Interviewer: How does a binder grip a site where exposed backbone and hydrophobic side chains lie among charges of both signs? That is the problem posed by the protein with UniProt accession O28486.

The target's sequence is: MIGIIGGTHILEIKVLKDVEETRIETPYGTAEIDVGRVDGIDVAIIQRHGKRKDKPPHRINHAANFYALKSLGVKYVIGMGSVGALREEYSLPSLIIPHDYIDFFSGVTIYNDSLVHVTPGFDEYLREVLVEVARKISSFPVIDKGVYFQTRGPRLETKAEIAMIKSFADCVGMTAGSEATIARELGLSYAIVCTMDNYAHGIKNQSIDYREIVEKAKENARECLKIVEEAVKKVWEEKIQRT

The starting nanobody, numbered sequentially rather than by an antibody scheme, is: EVQLLESGGGLVQPGGSLRLSCAASGFTFSDYAMSWVRQAPGKGPEWVSGISGSGGDTYYADSVKGRFTISRDNSKNTLYLQMNSLRAEDTAVYYCARGPYDFWKGTFDYRGQGTLVTVSS

The two are predicted to dock like this:
């Protein structure tokens, strides 16, 4: 079984079959998981903001979500996300597959009562799978390496914050650093493919139209879903079916 | 061996139209997304447009949106770019590429030799 975690637009997946909704109790709280199939492959899907879109970035229970995936026998988790571009030369839409992250502020961990230190990072194998698939099938440009800067949210970043971080990172988001950290603590492999749906605050001098942004995000999410679907097949063939 | 052959470039007046073609061989064309990338004299590469393997999804740079149309004919292994309402800033060598433009590398792994489009009165 392969795990998939995504944001608001994951509900627009039409390729899932035999979907069963479930709730899993964990030591960290309750997780909501959809179990189904992608091209005959068993998948577990988490909507990170909740099925009712009631969990803003700073209220996501990452520990419960990833523990629940682990309890279902998931070893590989593929993320989908949305990020702001920190570089003017990146065209929109595009994909970024980050290789590393900066996260000073989330503070997420499962080790609240013990002295355990993990080495953080995105999973190198999953990242290579995502890059290989994107280079073959992505309809829009790819940044196949970059640094993800995680802010706590839920507010967007100020111009001053963006001016400070753009020298150290390529994209900004509110979730993938937390997901990578918790996955590593639980011994799960995690990597993410992100759509760049907007320029971060102050990167371009443009008016922002929320309706246009939402429509672009839906289109971009569909492209990301194609990448994830092919990556699920590749991981299954290489790491699960082989054994 | 992967081969991409661009054609259809030339001299055109502002407001005019051109249709570029790219003949592909040496790979399963329908399995790959395809792109158009252009390079103006003395400038770096600029991604123009991309299309899915099936042809069902298309994307455009803001500078060409509404004026250019990417398409493909998988039965003929051919990629197209219909360019309308051409402007002087569209003057460039246009390249056909297999897969998306890679901003990290600043190039494609496979691309054609290009076709020159000159927009001048």
């Amino acid at each position: 079984m392969i795990g998939i975690i995504g944001g608001t637009h994951i509900l627009e997946i039409k390729v899932l079959k035999d979907v069963e909704e479930t709730r899993i109790e964990t030591p960290y709280g309750t997780a909501e998981i959809d179990v189904g199939r992608v091209d005959g492959i068993d998948v577990a899907i988490i909507q990170r903001h909740g099925k009712r879109k009631d969990k803003p970035p700073h209220r996501i229970n990452h520990a419960a979500n990833f523990y629940a995936l682990k309890s279902l026998g998931v070893k590989y988790v593929i993320g989908m996300g949305s990020v702001g571009a920190l570089r003017e030369e990146y065209s929109l839409p595009s994909l970024i597959i980050p290789h590393d992250y900066i996260d000073f502020f989330s503070g997420v961990t499962i080790y609240n009562d013990s002295l355990v230190h993990v080495t953080p990072g995105f999973d190198e194998y999953l990242r290579e799978v995502l890059v290989e698939v994107a280079r073959k099938i992505s309809s829009f440009p790819v940044i196949d390496k970059g640094v993800y800067f995680q802010t706590r949210g839920p507010r967007l970043e100020t111009k001053a914050e963006i001016a400070m971080i753009k020298s150290f990172a390529d994209c900004v988001g509110m979730t993938a650093g937390s997901e990578a950290t918790i996955a590593r603590e639980l011994g799960l492999s995690y990597a993410i493919v992100c759509t760049m749906d907007n320029y971060a605050h102050g990167i371009k001098n443009q008016s922002i139209d929320y309706r246009e942004i939402v429509e672009k995000a839906k289109e971009n999410a569909r492209e990301c879903l194609k990448i994830v679907e092919e990556a699920v097949k590749k991981v299954w063939e290489e790491k699960i079916q082989r054994t | 061996e992967v081969q991409l052959l661009e054609s259809g470039g030339g001299l055109v007046q502002p407001g005019g139209s051109l249709r570029l073609s790219c003949a592909a061989s040496g790979f399963t064309f329908s399995d790959y997304a395809m792109s158009w990338v252009r390079q103006a004299p003395g400038k770096g590469p600029e991604w123009v447009s991309g299309i899915s393997g099936s042809g069902g999804d298309t994307y455009y740079a803001d500078s060409v949106k509404g004026r250019f149309t990417i398409s493909r004919d998988n039965s003929k292994n051919t990629l197209y770019l219909q360019m309308n309402s051409l402007r002087a800033e569209d003057t460039a060598v246009y390249y056909c590429a297999r897969g998306p433009y890679d901003f990290w590398k600043g190039t494609f792994d496979y691309r054609g030799q290009g076709t020159l489009v000159t927009v001048s009165s």

Designer: Every structure and outcome here is computed, not measured, with each effect judged by comparing predicted interfaces. The binder's CDR3 loop forms backbone hydrogen bonds with target Val142, CDR1 does likewise with target Lys136, and CDR2 lies against target Ser139.

Interviewer: What does the mutation K105T do? In CDR3, Lys105 sits near the target's equally positive Arg135.

Designer: The mutant slightly outperforms the start in silico and becomes the baseline. Thr105 makes no lasting contact, and binder Trp104 leaves target Ile143. Relief of charge repulsion may explain the gain.

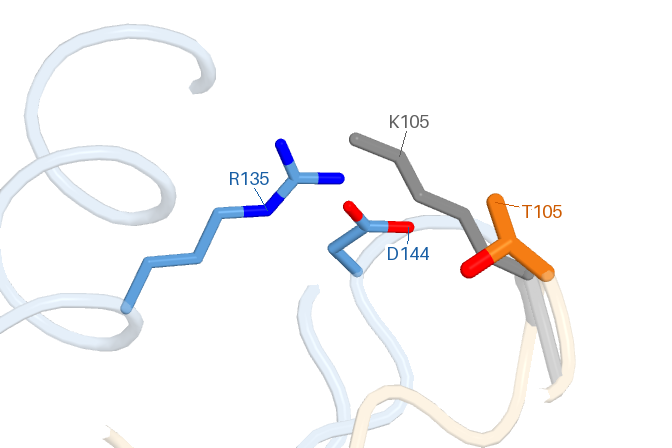
K105T is shown near target Arg135 and Asp144, with the old side chain gray, the new one orange and target residues blue. Each close-up shows one of several predicted models, with close polar atoms joined by dashes; the description keeps to bonds found in a majority of the models.

Interviewer: And G99S+T105S in CDR3? Gly99 grazes target Arg135, while Thr105 has no regular partner.

Designer: The modelled interaction gets far weaker, with no reliable placement of the binder. The loop may need glycine's small size or flexibility, though the mutations aren't separated.

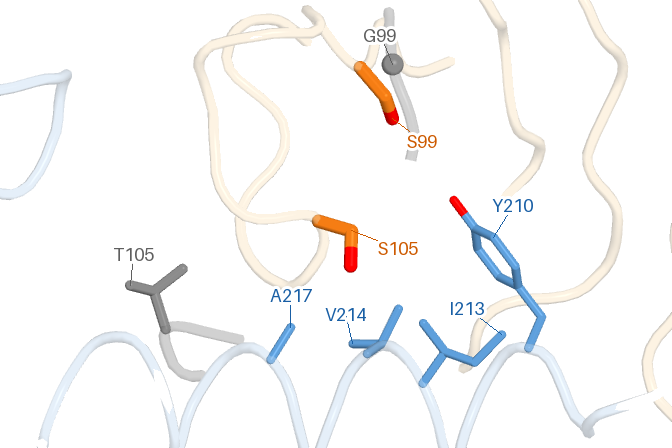
G99S+T105S is shown with the old binder laid onto the new pose, near target Tyr210, Ile213, Val214 and Ala217.

Interviewer: What about G50S+T105S, where Gly50 in CDR2 just brushes target Ser139?

Designer: It is inferior by the score, and its pose is uncertain. Perhaps there is little room for a side chain at binder position 50.

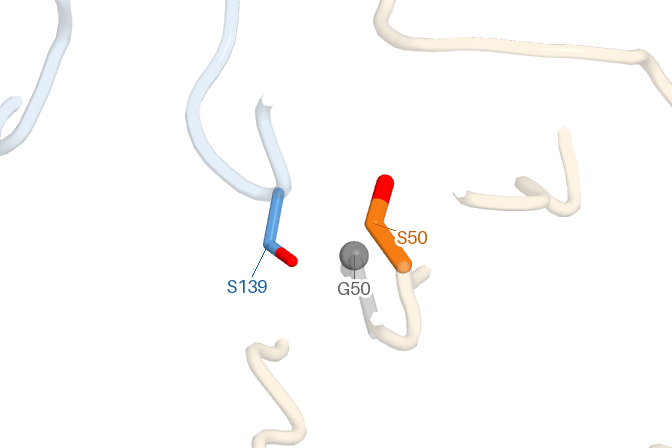
G50S is shown beside target Ser139.

Interviewer: Gly53, also in CDR2, has no stable contact. How does G53W+T105S fare?

Designer: It underperforms by a wide margin in silico. No trustworthy pose emerges, so I can only suspect that the bulky indole distorts the loop.

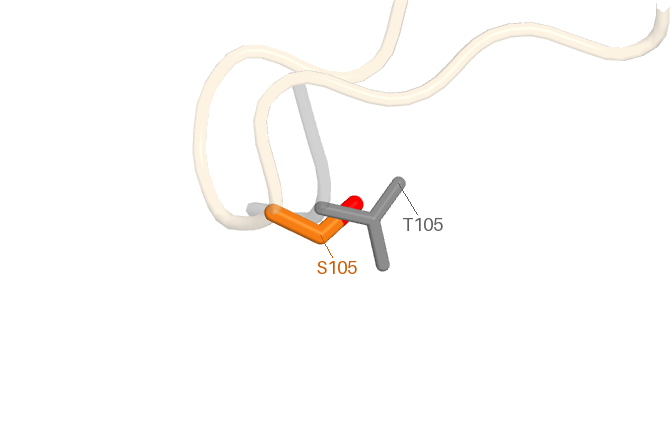
T105S is shown, with no target residue near enough to draw.

Interviewer: Take D57E+T105S. Asp57 in CDR2 forms a salt bridge with target Lys226 but lies near the negative target Glu223.

Designer: It is about level by the score, so the baseline stays K105T. The longer Glu57 bridges to target Arg222 instead. Binder Asp102 gains packing on target Val142, and binder Trp104 on target Ile143 and Gly146. Trading salt bridges may be roughly neutral, though the added packing brings no evident reward.

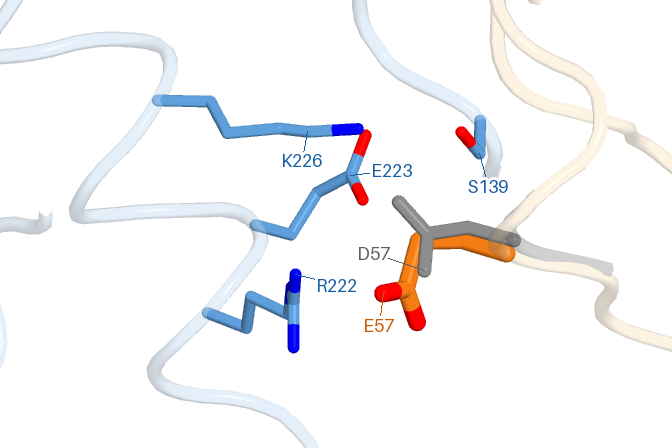
D57E is shown among target Ser139, Arg222, Glu223 and Lys226.

Interviewer: And A33W+Y101F? Ala33 in CDR1 bonds backbone to backbone with target Lys136 and rests against target Ile137. Tyr101 in CDR3 bonds similarly with target Val142.

Designer: That mutant is far inferior by the score and can't be placed with confidence. Tryptophan plausibly crowds the closely paired backbones, but losing the tyrosine hydroxyl could also matter.

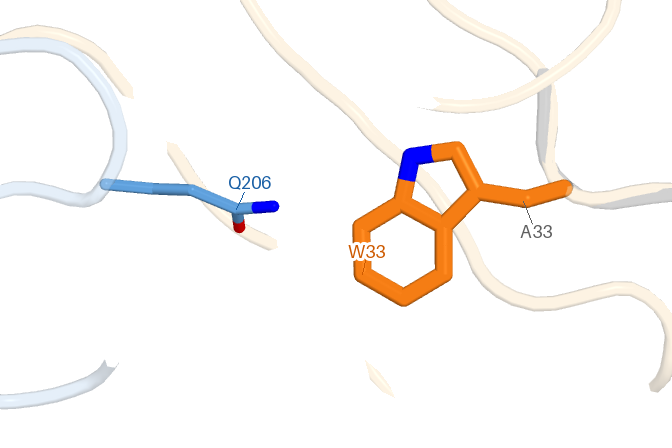
A33W is shown near target Gln206, with the old binder laid onto the new pose.

Interviewer: What happens with T105S+T107H? Neither CDR3 threonine consistently touches the target.

Designer: The modelled interaction gets stronger, and both mutations enter the baseline. Neither new residue holds a contact, but binder Trp104 now lies against target Ile143 and Gly146, and binder Asp102 against target Asp144. The effect may come through loop shape, although the same tryptophan contacts appear in D57E+T105S without a gain.

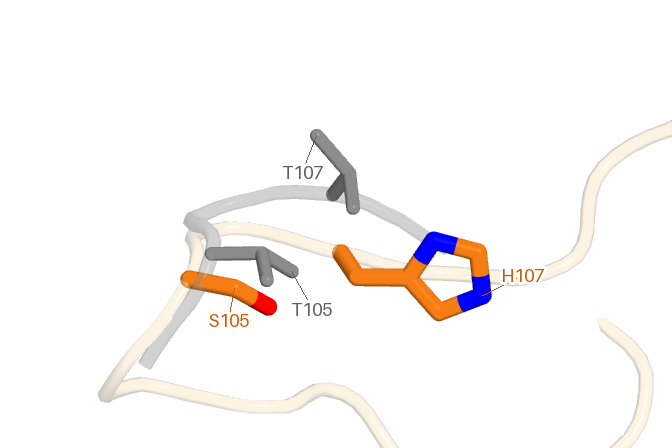
T105S+T107H is shown, with no target residue within drawing distance.

Interviewer: Suppose that partnerless His107 changes, in H107R.

Designer: It underperforms the baseline in silico. Arg107 skims target Arg135, and the binder's framework Lys65 comes near target Lys216. Both pair positive charges, so repulsion is a reasonable inference.

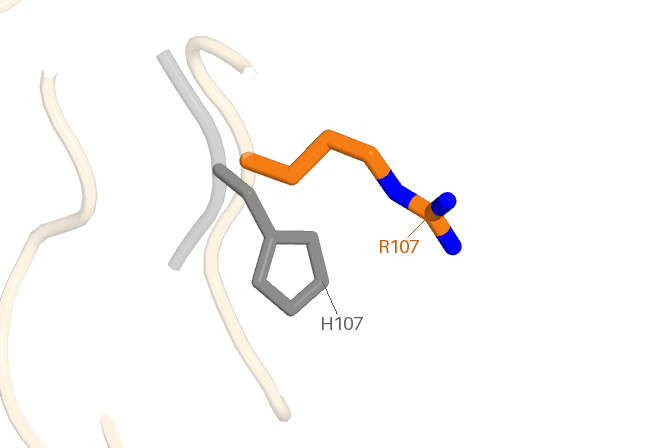
H107R is shown, with no target residue close enough to include.

Interviewer: How about A33G+H107T? It removes the methyl resting on target Ile137 and replaces the noncontacting histidine.

Designer: The modelled interaction becomes much weaker, leaving no dependable pose. Glycine may sacrifice packing and loosen the backbone. Together with the tryptophan mutant, this suggests alanine is a suitable size, though neither mutation is isolated.

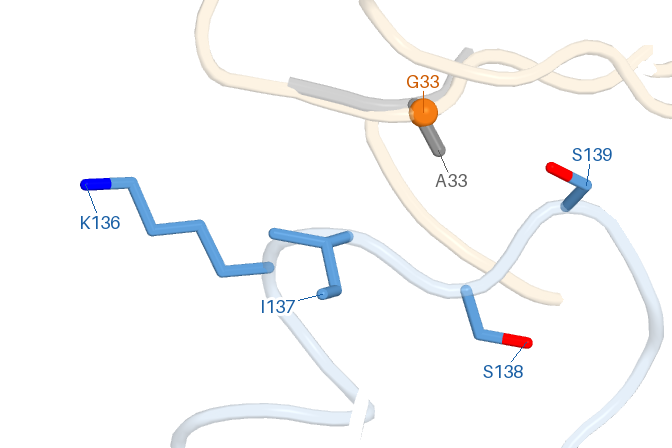
A33G is shown with target Lys136, Ile137, Ser138 and Ser139.

Interviewer: And S105G+G106S+H107T, across a CDR3 stretch with no persistent contacts?

Designer: It comes out inferior by the score. Binder Ser106 hydrogen-bonds to target Arg135, which also gains a salt bridge with binder Asp102, and some new packing appears. However, binder Ser52 loses its bond to target Ser139, while binder Tyr59 and Pro100 leave target Pro93 and Pro141, respectively. Those losses may outweigh the gains.

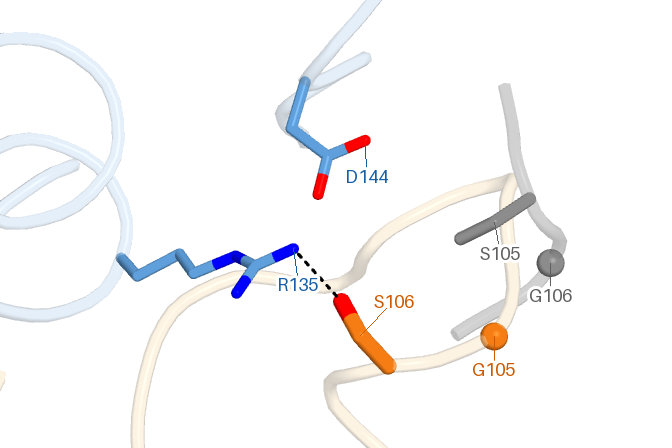
S105G+G106S is shown near target Arg135 and Asp144, with the old binder laid onto the new pose.

Interviewer: What of F103L+H107T? Besides the histidine, it changes CDR3's Phe103, which nestles against target Tyr90, Ser91, Pro141 and Ile143 and pairs its backbone with target Val142.

Designer: This mutant is superior by the score and becomes the baseline. Leu103 keeps those contacts except target Ser91. Binder Pro100 leaves target Pro141, and binder Asp102 stops pressing on the like-charged target Asp144. Leucine may fit this hydrophobic patch more comfortably, but it can't take sole credit.

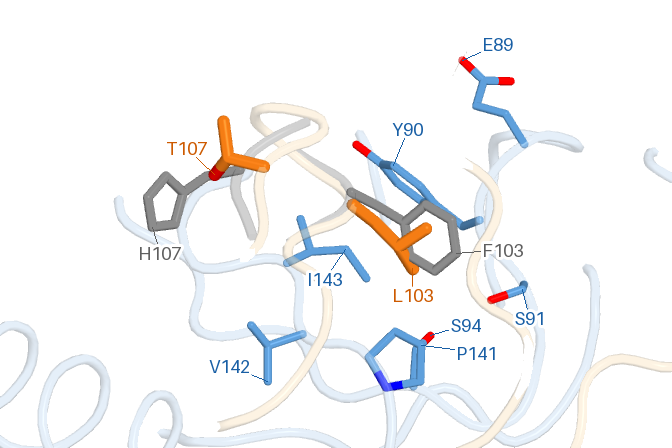
F103L+H107T is shown with target residues including Tyr90, Ser91, Pro141 and Ile143.

Interviewer: Ser52 in CDR2 has a backbone hydrogen bond to target Ser139. What does S52W do?

Designer: It underperforms heavily in silico. Trp52 hydrogen-bonds to target Ser139 and Glu223 and lies against target Lys226. Meanwhile, binder Asp57 switches its salt bridge from that lysine to target Arg222, and binder Tyr59 loses target Pro93. The large ring seems to make contacts at its neighbors' expense.

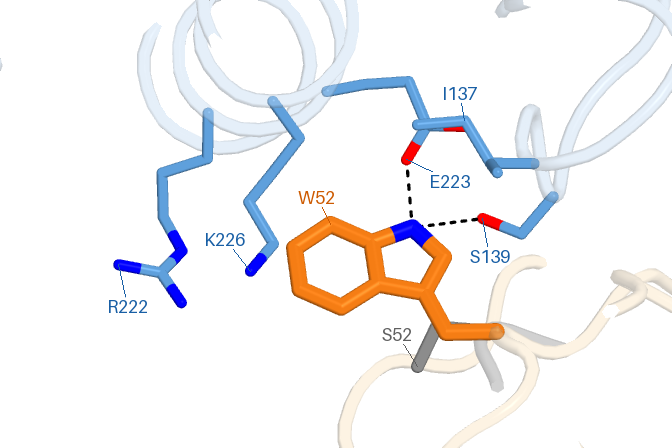
S52W is shown among target Ile137, Ser139, Arg222, Glu223 and Lys226.

Interviewer: And S35A+L103F? Ser35 in CDR1 has no regular target partner, while Leu103 sits on the hydrophobic patch.

Designer: It is far inferior by the score, with no convincing pose. Earlier designs dock with Phe103, so I suspect Ser35 supports the nanobody's own structure, but the contacts can't establish that.

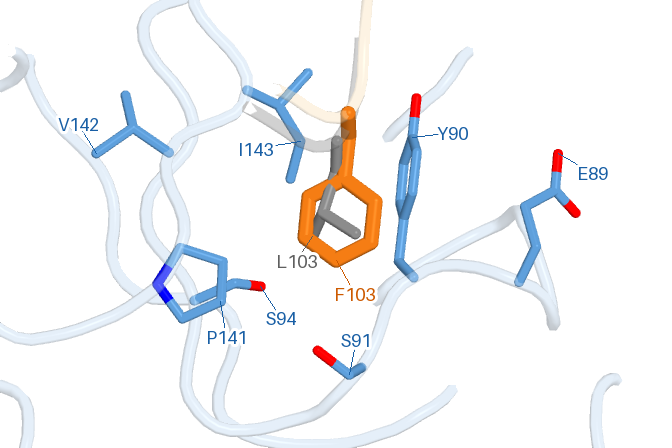
L103F is shown with target residues including Tyr90, Pro141, Val142 and Ile143.

Interviewer: Consider L103F+W104F. Next to that leucine, Trp104 covers target Ile143, Lys145 and Gly146.

Designer: Here the modelled interaction gets far weaker. Phe103 regains target Ser91, but Phe104 misses target Gly146, and binder Asp102 loses its packing on target Val142. The smaller ring at 104 probably covers this surface less well, though the reversion may contribute.

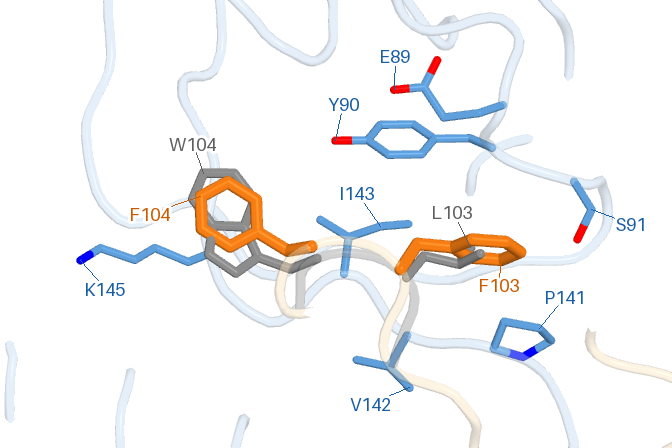
L103F+W104F is shown with target residues including Tyr90, Pro141, Ile143 and Lys145.

Interviewer: What about S30D+L103F, changing the same leucine and CDR1's Ser30, which lacks a lasting contact?

Designer: It underperforms in silico. Asp30 finds no partner, although binder Asp31 gains a salt bridge with target Lys136, and binder Phe103 and Trp47 reach target Ser91. These contacts don't explain the decline, which fits a preference for Leu103 without proving it.

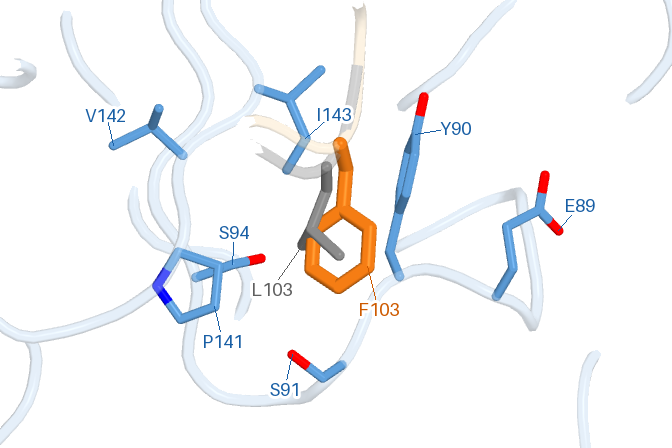
L103F is shown beside target residues including Tyr90, Ser91, Pro141 and Ile143.

Interviewer: Which design is best overall?

Designer: The baseline reached through F103L+H107T. With position 107 back to threonine, it differs from the start by F103L+K105S. It far outperforms the start in silico, and its predicted interface is moderately confident.

Its sequence is: EVQLLESGGGLVQPGGSLRLSCAASGFTFSDYAMSWVRQAPGKGPEWVSGISGSGGDTYYADSVKGRFTISRDNSKNTLYLQMNSLRAEDTAVYYCARGPYDLWSGTFDYRGQGTLVTVSS

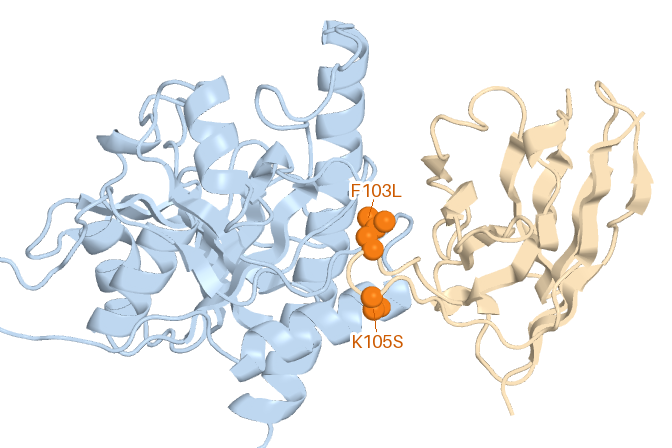
The whole final complex is shown with the target pale blue, the binder pale orange and the F103L+K105S side chains as orange spheres.

Interviewer: So what does this target want from a binder?

Designer: The predictions favor backbone pairing, from binder Tyr101 and Leu103 to target Val142, and from binder Ala33 to target Lys136. Around that, they favor a medium hydrophobic side chain at binder position 103, against target Tyr90, Pro141 and Ile143, and a broad tryptophan at 104. In CDR2, they retain a small Ser52, an aromatic Tyr59 against target Pro93 and Phe140, and an acid at 57 that can reach a positive target residue.

They favor a small, neutral residue at binder position 105 and disfavor positive charge near target Arg135. They also argue against enlarging binder Gly50, Gly53 or Gly99, or replacing Ala33 or Ser35, though that evidence comes from combined mutations. Avoid adding bulk or polar contacts that displace existing ones, since more contacts need not mean stronger predicted binding.